User: The target is a bacterial BrnT family toxin.

Target sequence: MRCTFEWDEKKNLTNQKKHGISFEEAQYAFADKKKIILFDLIHSKSEKRYFCITQIKRGIITVRFTYRTKKLRIFGAAFWRAGRKKYLVR

Starting binder: NMSREERKDQKKQLKKILPLVKEEIRYLRRLKKERPGDAEDIEDDLEEFISLKADIEKAIQILEELERQ

A model of the two together, with the target as the first chain:
Amino acid sequence: MRCTFEWDEKKNLTNQKKHGISFEEAQYAFADKKKIILFDLIHSKSEKRYFCITQIKRGIITVRFTYRTKKLRIFGAAFWRAGRKKYLVR
Amino acid sequence: NMSREERKDQKKQLKKILPLVKEEIRYLRRLKKERPGDAEDIEDDLEEFISLKADIEKAIQILEELERQ
């Protein structure tokens, strides 16, 4: 169950500068079977937006994304610094 | 459009995650004070988690109002 990823490269570079994670790295969030995907009720107006919270190699991240036709469009990612792994054990 | 079951599950998950986001914010504020050399990077992450907290709180409020309908 693989999908293709896409993003705006300007947003990718800004995200790397601000949060120390690239969207190339953030895409691995979606391979984790323990990932949590939540609908973003506040920002889902004409386009449905979601949060993914999961563990990747370098730590726990939140990824902001939308679904496109057979693609996931990533538009934000940030590390959790406190290492809150307990919410991923379910 | 989310079903009733999907709304209940999402509210449950949001209520579980919210205290963890609050703890992350407290941790980042403390870390920013302890590491002034990293303060700008920490502030960028803090802004992200403050925004996430606000979004989760509003989402829970909306989901609770929908249950009353």
């Amino acid at each position: 169950m693989r999908c293709t990823f896409e993003w705006d490269e300007k947003k990718n570079l800004t995200n790397q500068k601000k949060h120390g994670i690239s969207f190339e790295e953030a895409q691995y969030a979606f391979a984790d079977k323990k990932k949590i995907i939540l609908f973003d009720l506040i920002h889902s107006k004409s386009e449905k937006r979601y949060f993914c919270i999961t563990q990747i190699k370098r730590g726990i991240i939140t990824v902001r994304f939308t679904y496109r036709t057979k693609k996931l469009r990533i538009f934000g990612a940030a590390f959790w610094r406190a290492g809150r792994k307990k919410y991923l054990v379910r | 459009n989310m079903s009733r079951e999907e709304r209940k599950d999402q509210k449950k998950q949001l209520k579980k995650i919210l205290p963890l986001v609050k703890e992350e914010i407290r941790y980042l504020r403390r870390l920013k004070k302890e590491r002034p050399g990293d303060a700008e990077d920490i502030e960028d992450d803090l802004e992200e988690f403050i925004s996430l907290k606000a979004d989760i709180e509003k989402a829970i409020q909306i989901l609770e109002e929908l249950e009353r309908q």

All the structures and binding outcomes discussed here come from computation, not from measurement.

The first edit is L20N. In the binder's first helix, Leu20 rests against the target's Trp80 and Tyr87. Would L20N make the binder better in the predictions?

Reply: Probably not; it looks unchanged. Asn20 keeps both neighbours and also reaches the target's Leu88. Asparagine is polar but close to leucine in size, so this spot may not insist on a hydrophobic side chain. The starting design remains the parent, the best so far, on which the next mutant is built.

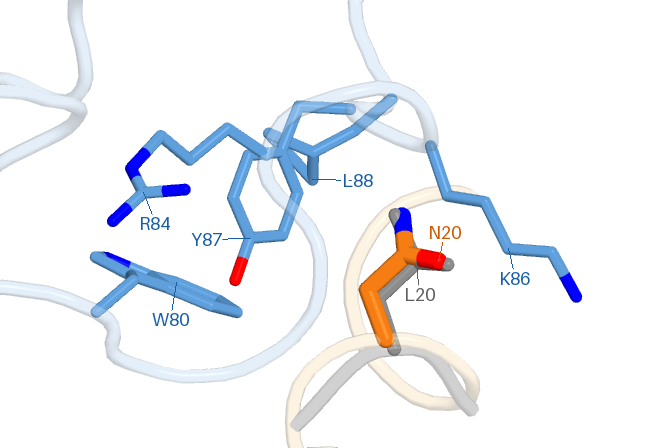
L20N beside the target's Trp80, Tyr87 and Leu88, with the old side chain gray, the new one orange and target residues blue. Dashes in these pictures mark polar contacts in a single prediction; the text counts only contacts that most of the models share.

User: In the binder's second helix, Asp45 hydrogen-bonds to the target's His19 and forms a salt bridge with its Arg81. Would the D45T mutant be predicted to bind weaker than the parent, or stronger?

Reply: Weaker, most likely, so Asp45 stays. The mutant has no reliable modelled placement on the target. Threonine is uncharged and cannot form the salt bridge, which may explain the loss.

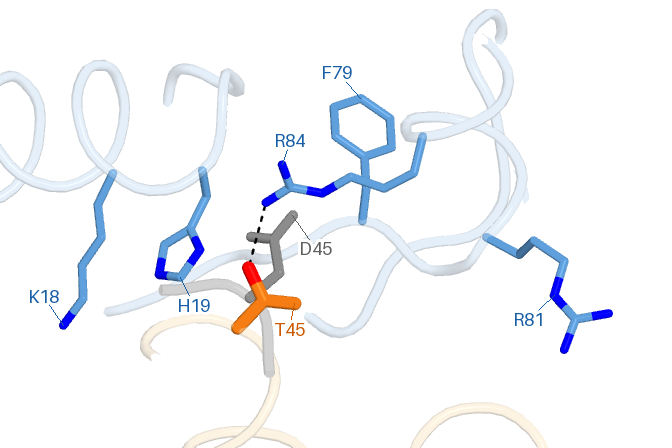
D45T with the target's His19 and Arg81.

User: Suppose someone swapped in E24D/D55L. The binder's Glu24 lies against the target's Trp80 and hydrogen-bonds to the backbone of Arg81 and Ala82. Binder Asp55 pairs with the target's Arg64 but sits near its like-charged Asp40. Would that be a predicted upgrade?

Reply: No, a downgrade in the model, and the pair is dropped. How this mutant would dock is uncertain. Aspartate may be too short to reach the backbone that Glu24 holds, while leucine gives up a salt bridge and puts a nonpolar group among charges. Either edit could be responsible.

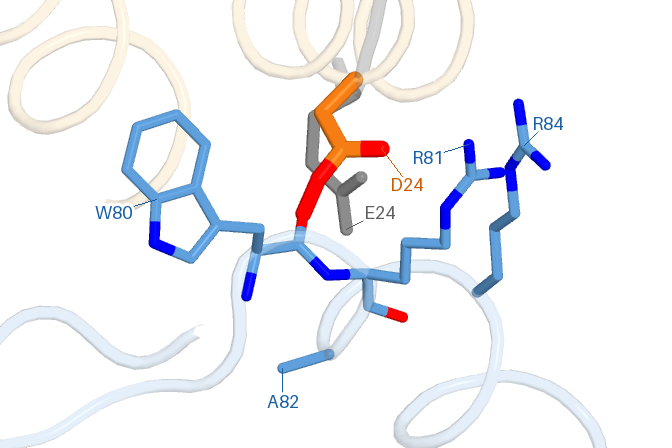
E24D near the target's Trp80, Arg81 and Ala82.

User: Phe49, in the binder's second helix, leans on the target's Phe79 and Trp80. What would you expect F49Y to do to the strength of binding, if anything?

Reply: Probably weaken it a great deal, so Phe49 is kept. No trustworthy complex emerges. Tyrosine adds only a hydroxyl, so one inference is that this polar tip lands in a snug spot with no hydrogen-bond partner.

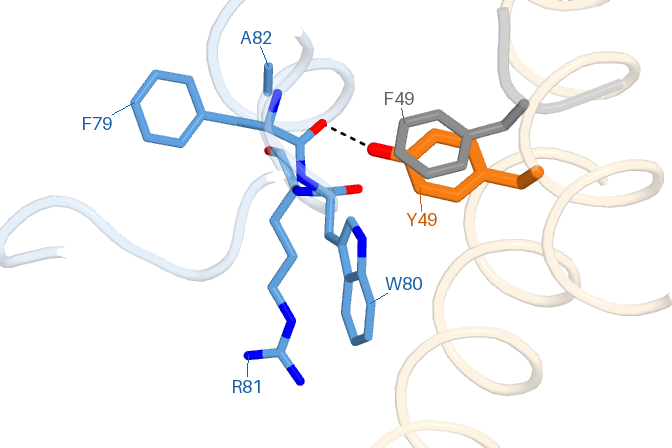
F49Y with the target's Phe79 and Trp80.

User: The binder's Val21 touches the target's Trp80, and its Leu52, on the other helix, touches the target's Phe51. Does the V21D/L52I mutant retain less predicted affinity than the parent?

Reply: Yes, it is predicted to retain far less, and neither edit is kept. Its position on the target is unresolved. Burying a charge against tryptophan would be costly, and isoleucine branches closer to the backbone than leucine, which could disturb packing. Their effects cannot be separated here.

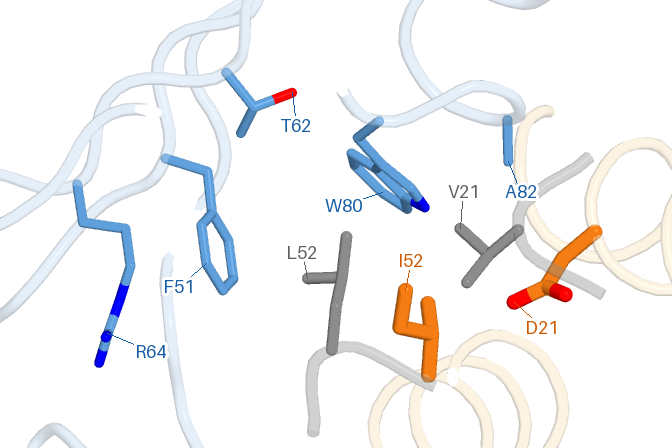
V21D/L52I with the target's Phe51, Thr62 and Trp80.

User: Gln10, early in the binder's first helix, lies along the target's Leu38 and Phe39 and hydrogen-bonds to the Phe39 backbone. Would Q10V improve the modelled binding?

Reply: Probably not; it looks unchanged, and the parent stands. Val10 makes no lasting contact with the target. Elsewhere, binder Ile62 picks up the target's Leu41, while binder Ile17 leaves its Ile36. The new packing might offset the lost hydrogen bond, but the contacts do not clearly explain the tie.

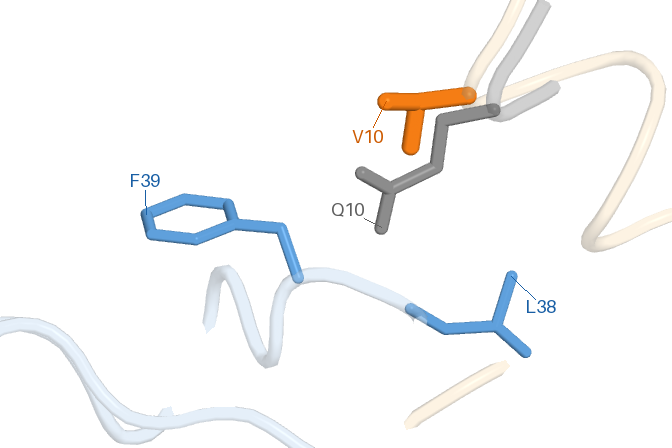
Q10V beside the target's Leu38 and Phe39.

User: Q10N changes the same binder glutamine, with its hydrogen bond to the target's Phe39 backbone. Would you expect this mutant to bind weaker than the parent, or stronger?

Reply: Weaker, most likely, so Gln10 remains. The model finds no convincing way to dock it. Asparagine may be too short for the hydrogen bond, but valine lacks that bond too and ties. Asparagine's poor fit in helices could contribute.

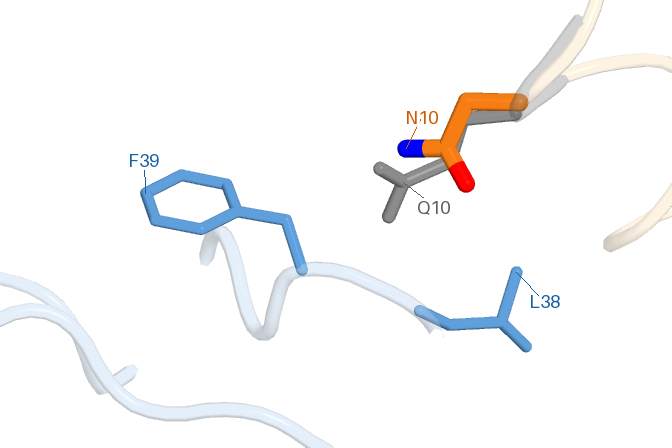
Q10N, laid onto the parent's pose, beside the target's Leu38 and Phe39.

User: Suppose someone swapped in L52F, where the binder's leucine meets the target's Phe51. Would that be an upgrade for predicted binding?

Reply: Yes, a predicted upgrade, and this mutant becomes the parent. Phe52 still sits against Phe51, so a new partner does not account for the gain. The larger, flat ring plausibly covers the hydrophobic face of the target's strands more fully than leucine does.

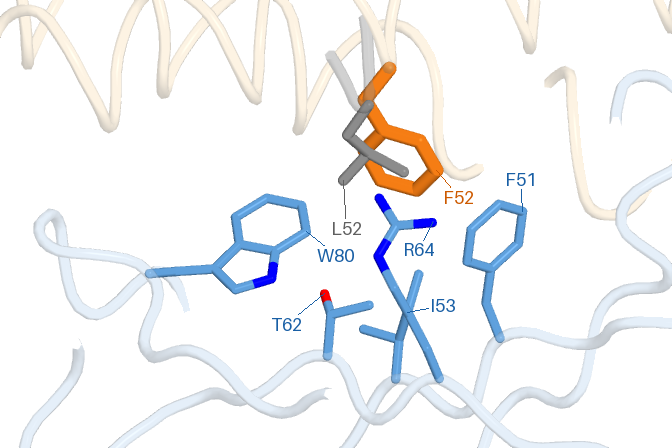
L52F among the target's Phe51, Ile53, Thr62 and Trp80.

User: In the binder's first helix, Gln13 contacts the target's Leu38 and Val21 contacts its Trp80. What should Q13E/V21P do to predicted binding strength?

Reply: Probably weaken it sharply, so the L52F parent stays. No dependable bound arrangement appears. Proline lacks the backbone hydrogen a helix needs and is the likelier culprit, although glutamate also brings a charge next to a hydrophobic residue.

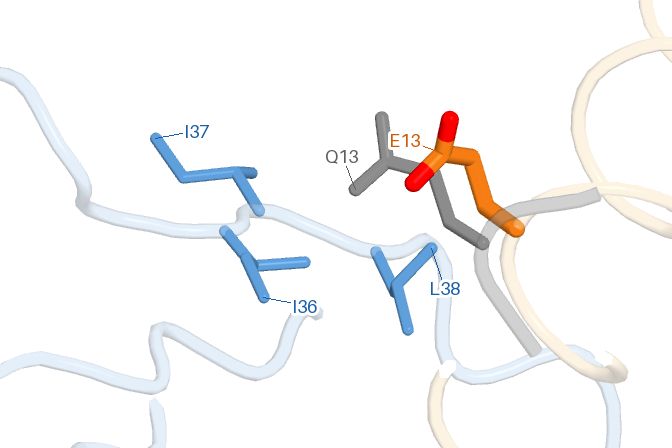
Q13E near the target's Ile36, Ile37 and Leu38.

User: In this parent, Glu48 of the binder's second helix only grazes the target's Arg64. Does the E48F mutant retain less affinity in the predictions?

Reply: No, it is predicted to hold more, and E48F joins L52F in the parent. Phe48 settles against the target's His19, Thr62, Arg64, Gly76, Ala77 and Ala78. Those small glycine and alanine residues probably leave a hollow that a ring can fill. Binder Asp44 and Asp45 also regain their contacts with the target's Lys18 and His19, and binder Ile17 reaches its Leu38, though binder Asp55 loses its Ile42.

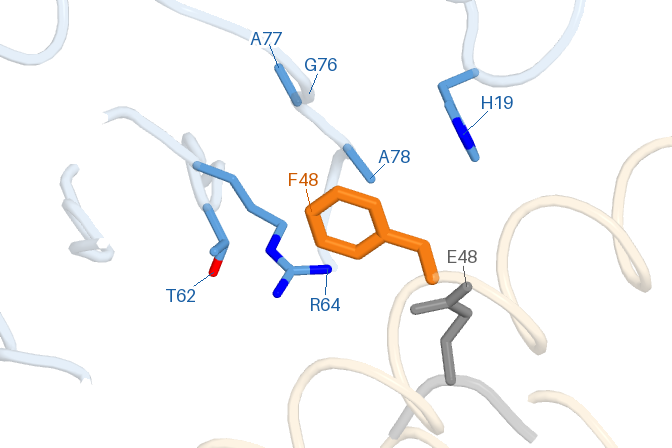
E48F with the target's His19, Thr62, Arg64, Gly76, Ala77 and Ala78.

User: Binder Leu20 now touches the target's Trp80, Tyr87 and Leu88, and binder Asp44 rests on its Lys18. Would L20V/D44Q make a better binder in the model?

Reply: Probably not; it looks worse and is set aside. Val20 reaches only Trp80, while Gln44 stays on Lys18. Binder Gln10 also loses its hydrogen bond to the target's Phe39 backbone. Valine may be too short to span a patch that leucine and asparagine both cover, but D44Q could share the blame.

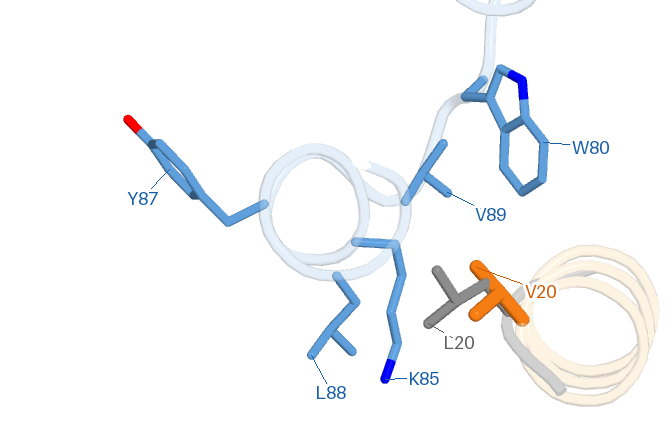
L20V near the target's Trp80, Tyr87 and Leu88.

User: Lys58, in the binder's second helix, has no persistent contact with the target in this parent. Would K58R give weaker or stronger predicted binding?

Reply: Probably neither; roughly equal, so Lys58 stays. Arg58 reaches the target's Ile42, while binder Ile17 slips off its Leu38. The charge is the same, and an added touch at the rim of the interface seems to count for little.

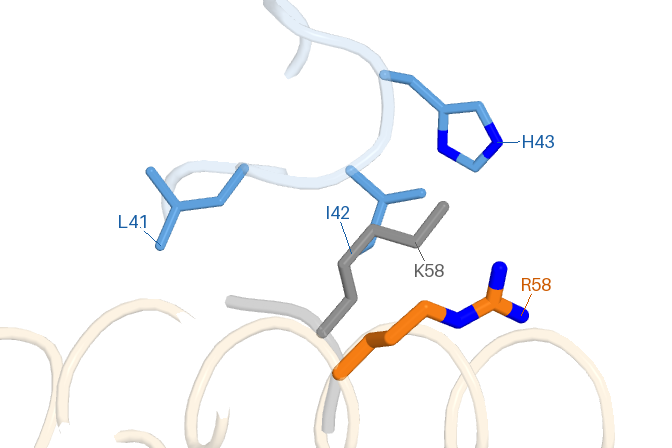
K58R beside the target's Leu41, Ile42 and His43.

User: Suppose someone swapped in F49W/D55S. Binder Phe49 sits on the target's Phe79 and Trp80. Binder Asp55 touches the target's Phe51, pairs with its Arg64 and lies near its Asp40. Would you expect an upgrade?

Reply: No, more of a wash in the predictions, and the parent is unchanged. Trp49 contacts the target's Thr62, Ala78 and Trp80. Ser55 keeps Phe51 and hydrogen-bonds to the target's Asp40 and His43, trading away both the salt bridge and the repulsion. The edits may offset each other. Still, room for tryptophan suggests that bulk alone is not tyrosine's problem at position 49.

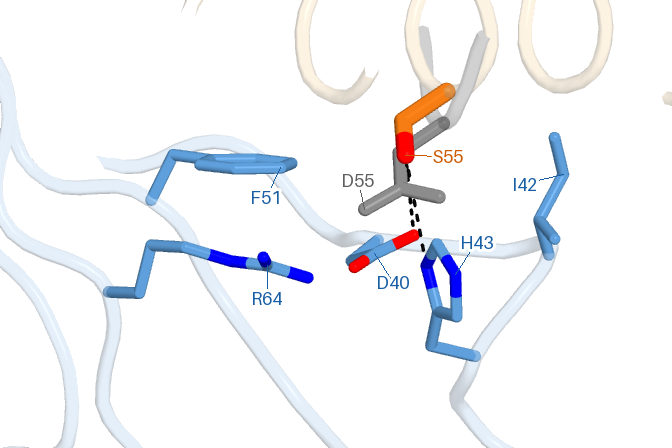
D55S with the target's Asp40, His43, Phe51 and Arg64.

User: The binder's Leu14, in its first helix, lies on the target's Leu38, and its Asp44 on the target's Lys18. What would you expect L14H/D44N to do to binding strength?

Reply: Probably strengthen it, and both edits pass into the parent. His14 keeps the Leu38 contact and adds a hydrogen bond to the target's Phe39 backbone. Asn44 stays on Lys18, and binder Ile56 gains Leu38. Histidine's ability to both pack and hydrogen-bond is an appealing explanation, but neither edit appears alone, so the credit belongs to the pair.

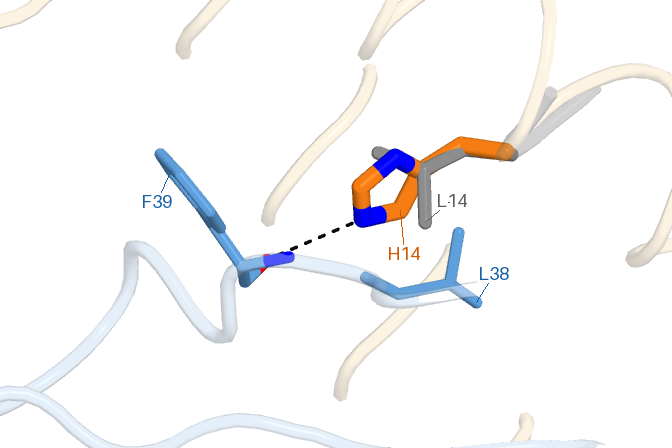
L14H beside the target's Leu38 and Phe39.

User: Binder Leu20 and Val21 both press on the target's Trp80, with Leu20 also reaching its Tyr87 and Leu88. Does L20R/V21A retain less predicted affinity than the parent?

Reply: Yes, it is expected to retain much less, and it is discarded. Arg20 keeps only Trp80, which Ala21 scarcely reaches. Binder Glu24, Tyr27 and Leu28 each lose a contact with the target's Arg81 or Ala82, and gains along the second helix apparently do not compensate. Poorer packing around Trp80 may loosen the neighbouring loop contacts, through either edit or both.

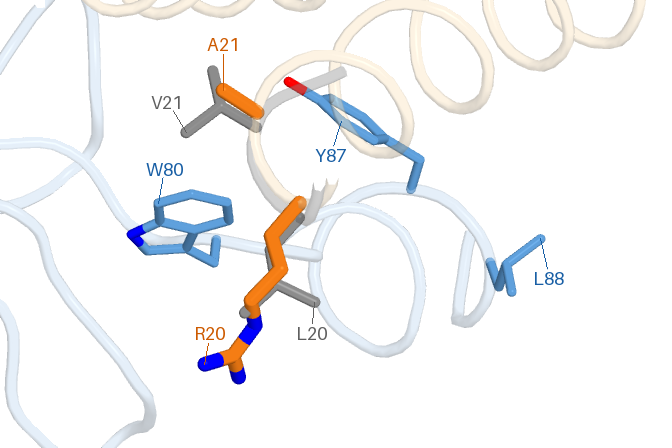
L20R/V21A with the target's Trp80, Tyr87 and Leu88.

User: Binder Gln10 now hydrogen-bonds to the backbone of the target's Ile37 and Phe39 and lies against its Leu38. Would Q10A improve the binder's predicted hold?

Reply: Probably not; it looks worse, so Gln10 is retained. Ala10 has no stable contact with the target, and a methyl group cannot replace those hydrogen bonds. Valine ties without them in an earlier parent, so their value may depend on the surrounding design, or valine's extra bulk may help.

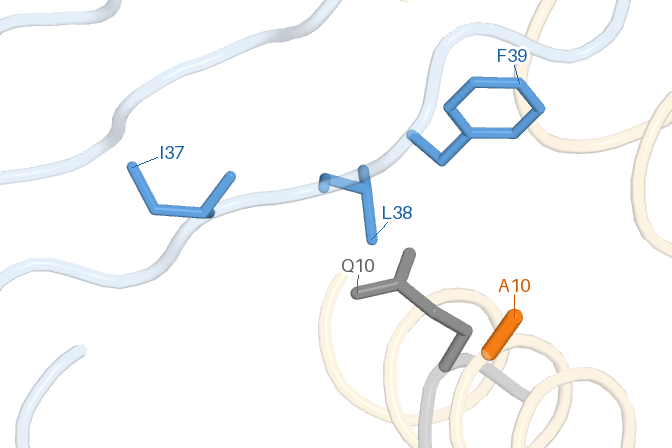
Q10A near the target's Ile37, Leu38 and Phe39.

User: Met2, in the binder's opening loop, touches the target's Phe39 and Leu41, while binder Gln13 just brushes its Ile36 and Leu38. Would M2L/Q13L be predicted to bind weaker than the parent, or stronger?

Reply: Probably neither; roughly equal, and the parent stays. Leu13 makes firmer contact with Ile36 and Leu38, but Leu2 keeps only Phe39. A small hydrophobic gain may cancel a small loss.

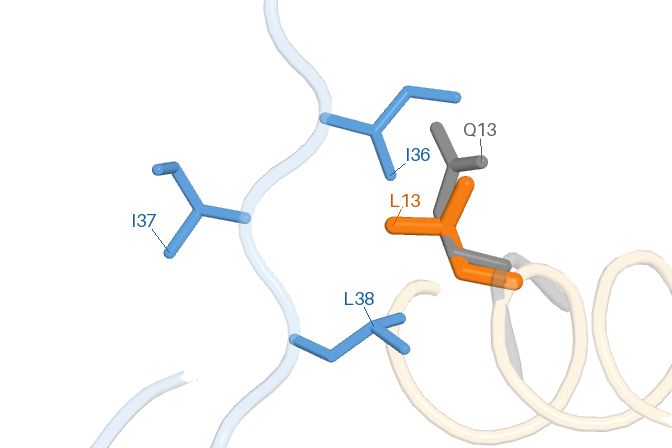
Q13L beside the target's Ile36, Ile37 and Leu38.

User: Which design comes out best, and what does this target want from a binder?

Reply: The best carries L14H/D44N/E48F/L52F. It has a confidently modelled interface and is predicted to bind far better than the start.

Final binder: NMSREERKDQKKQHKKILPLVKEEIRYLRRLKKERPGDAEDIENDLEFFISFKADIEKAIQILEELERQ

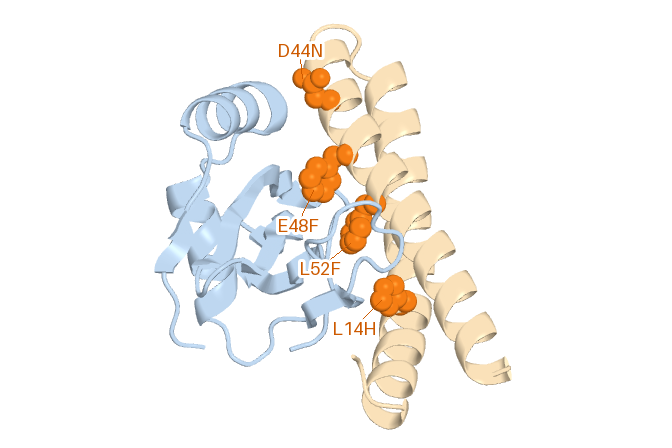
The whole final complex, with the target pale blue, the binder pale orange and side chains that differ from the start as orange spheres.

The predictions favor an aromatic core on the binder's second helix. Phe48 lies over the target's Thr62, Ala77 and Ala78, Phe49 against its Phe79 and Trp80, and Phe52 across its Leu38, Phe51, Ile53, Thr62 and Trp80. On the first helix, they favor keeping Val21 against the target's Trp80, with a medium-sized residue such as leucine at position 20.

Around that core, they favor polar side chains that reach specific partners. Binder Gln10 and His14 bond to the target's backbone around Phe39, Glu24 to its backbone at Arg81 and Ala82, and Asp45 to its His19 and Arg81. The support for His14 comes only together with Asn44. Binder positions 2, 13 and 58 seem more forgiving.

The predictions argue against tyrosine at binder position 49, threonine at 45, and asparagine or alanine at 10. Shortening Glu24, or putting a charge, proline or alanine at 21, also looks risky, although that evidence comes only from paired edits.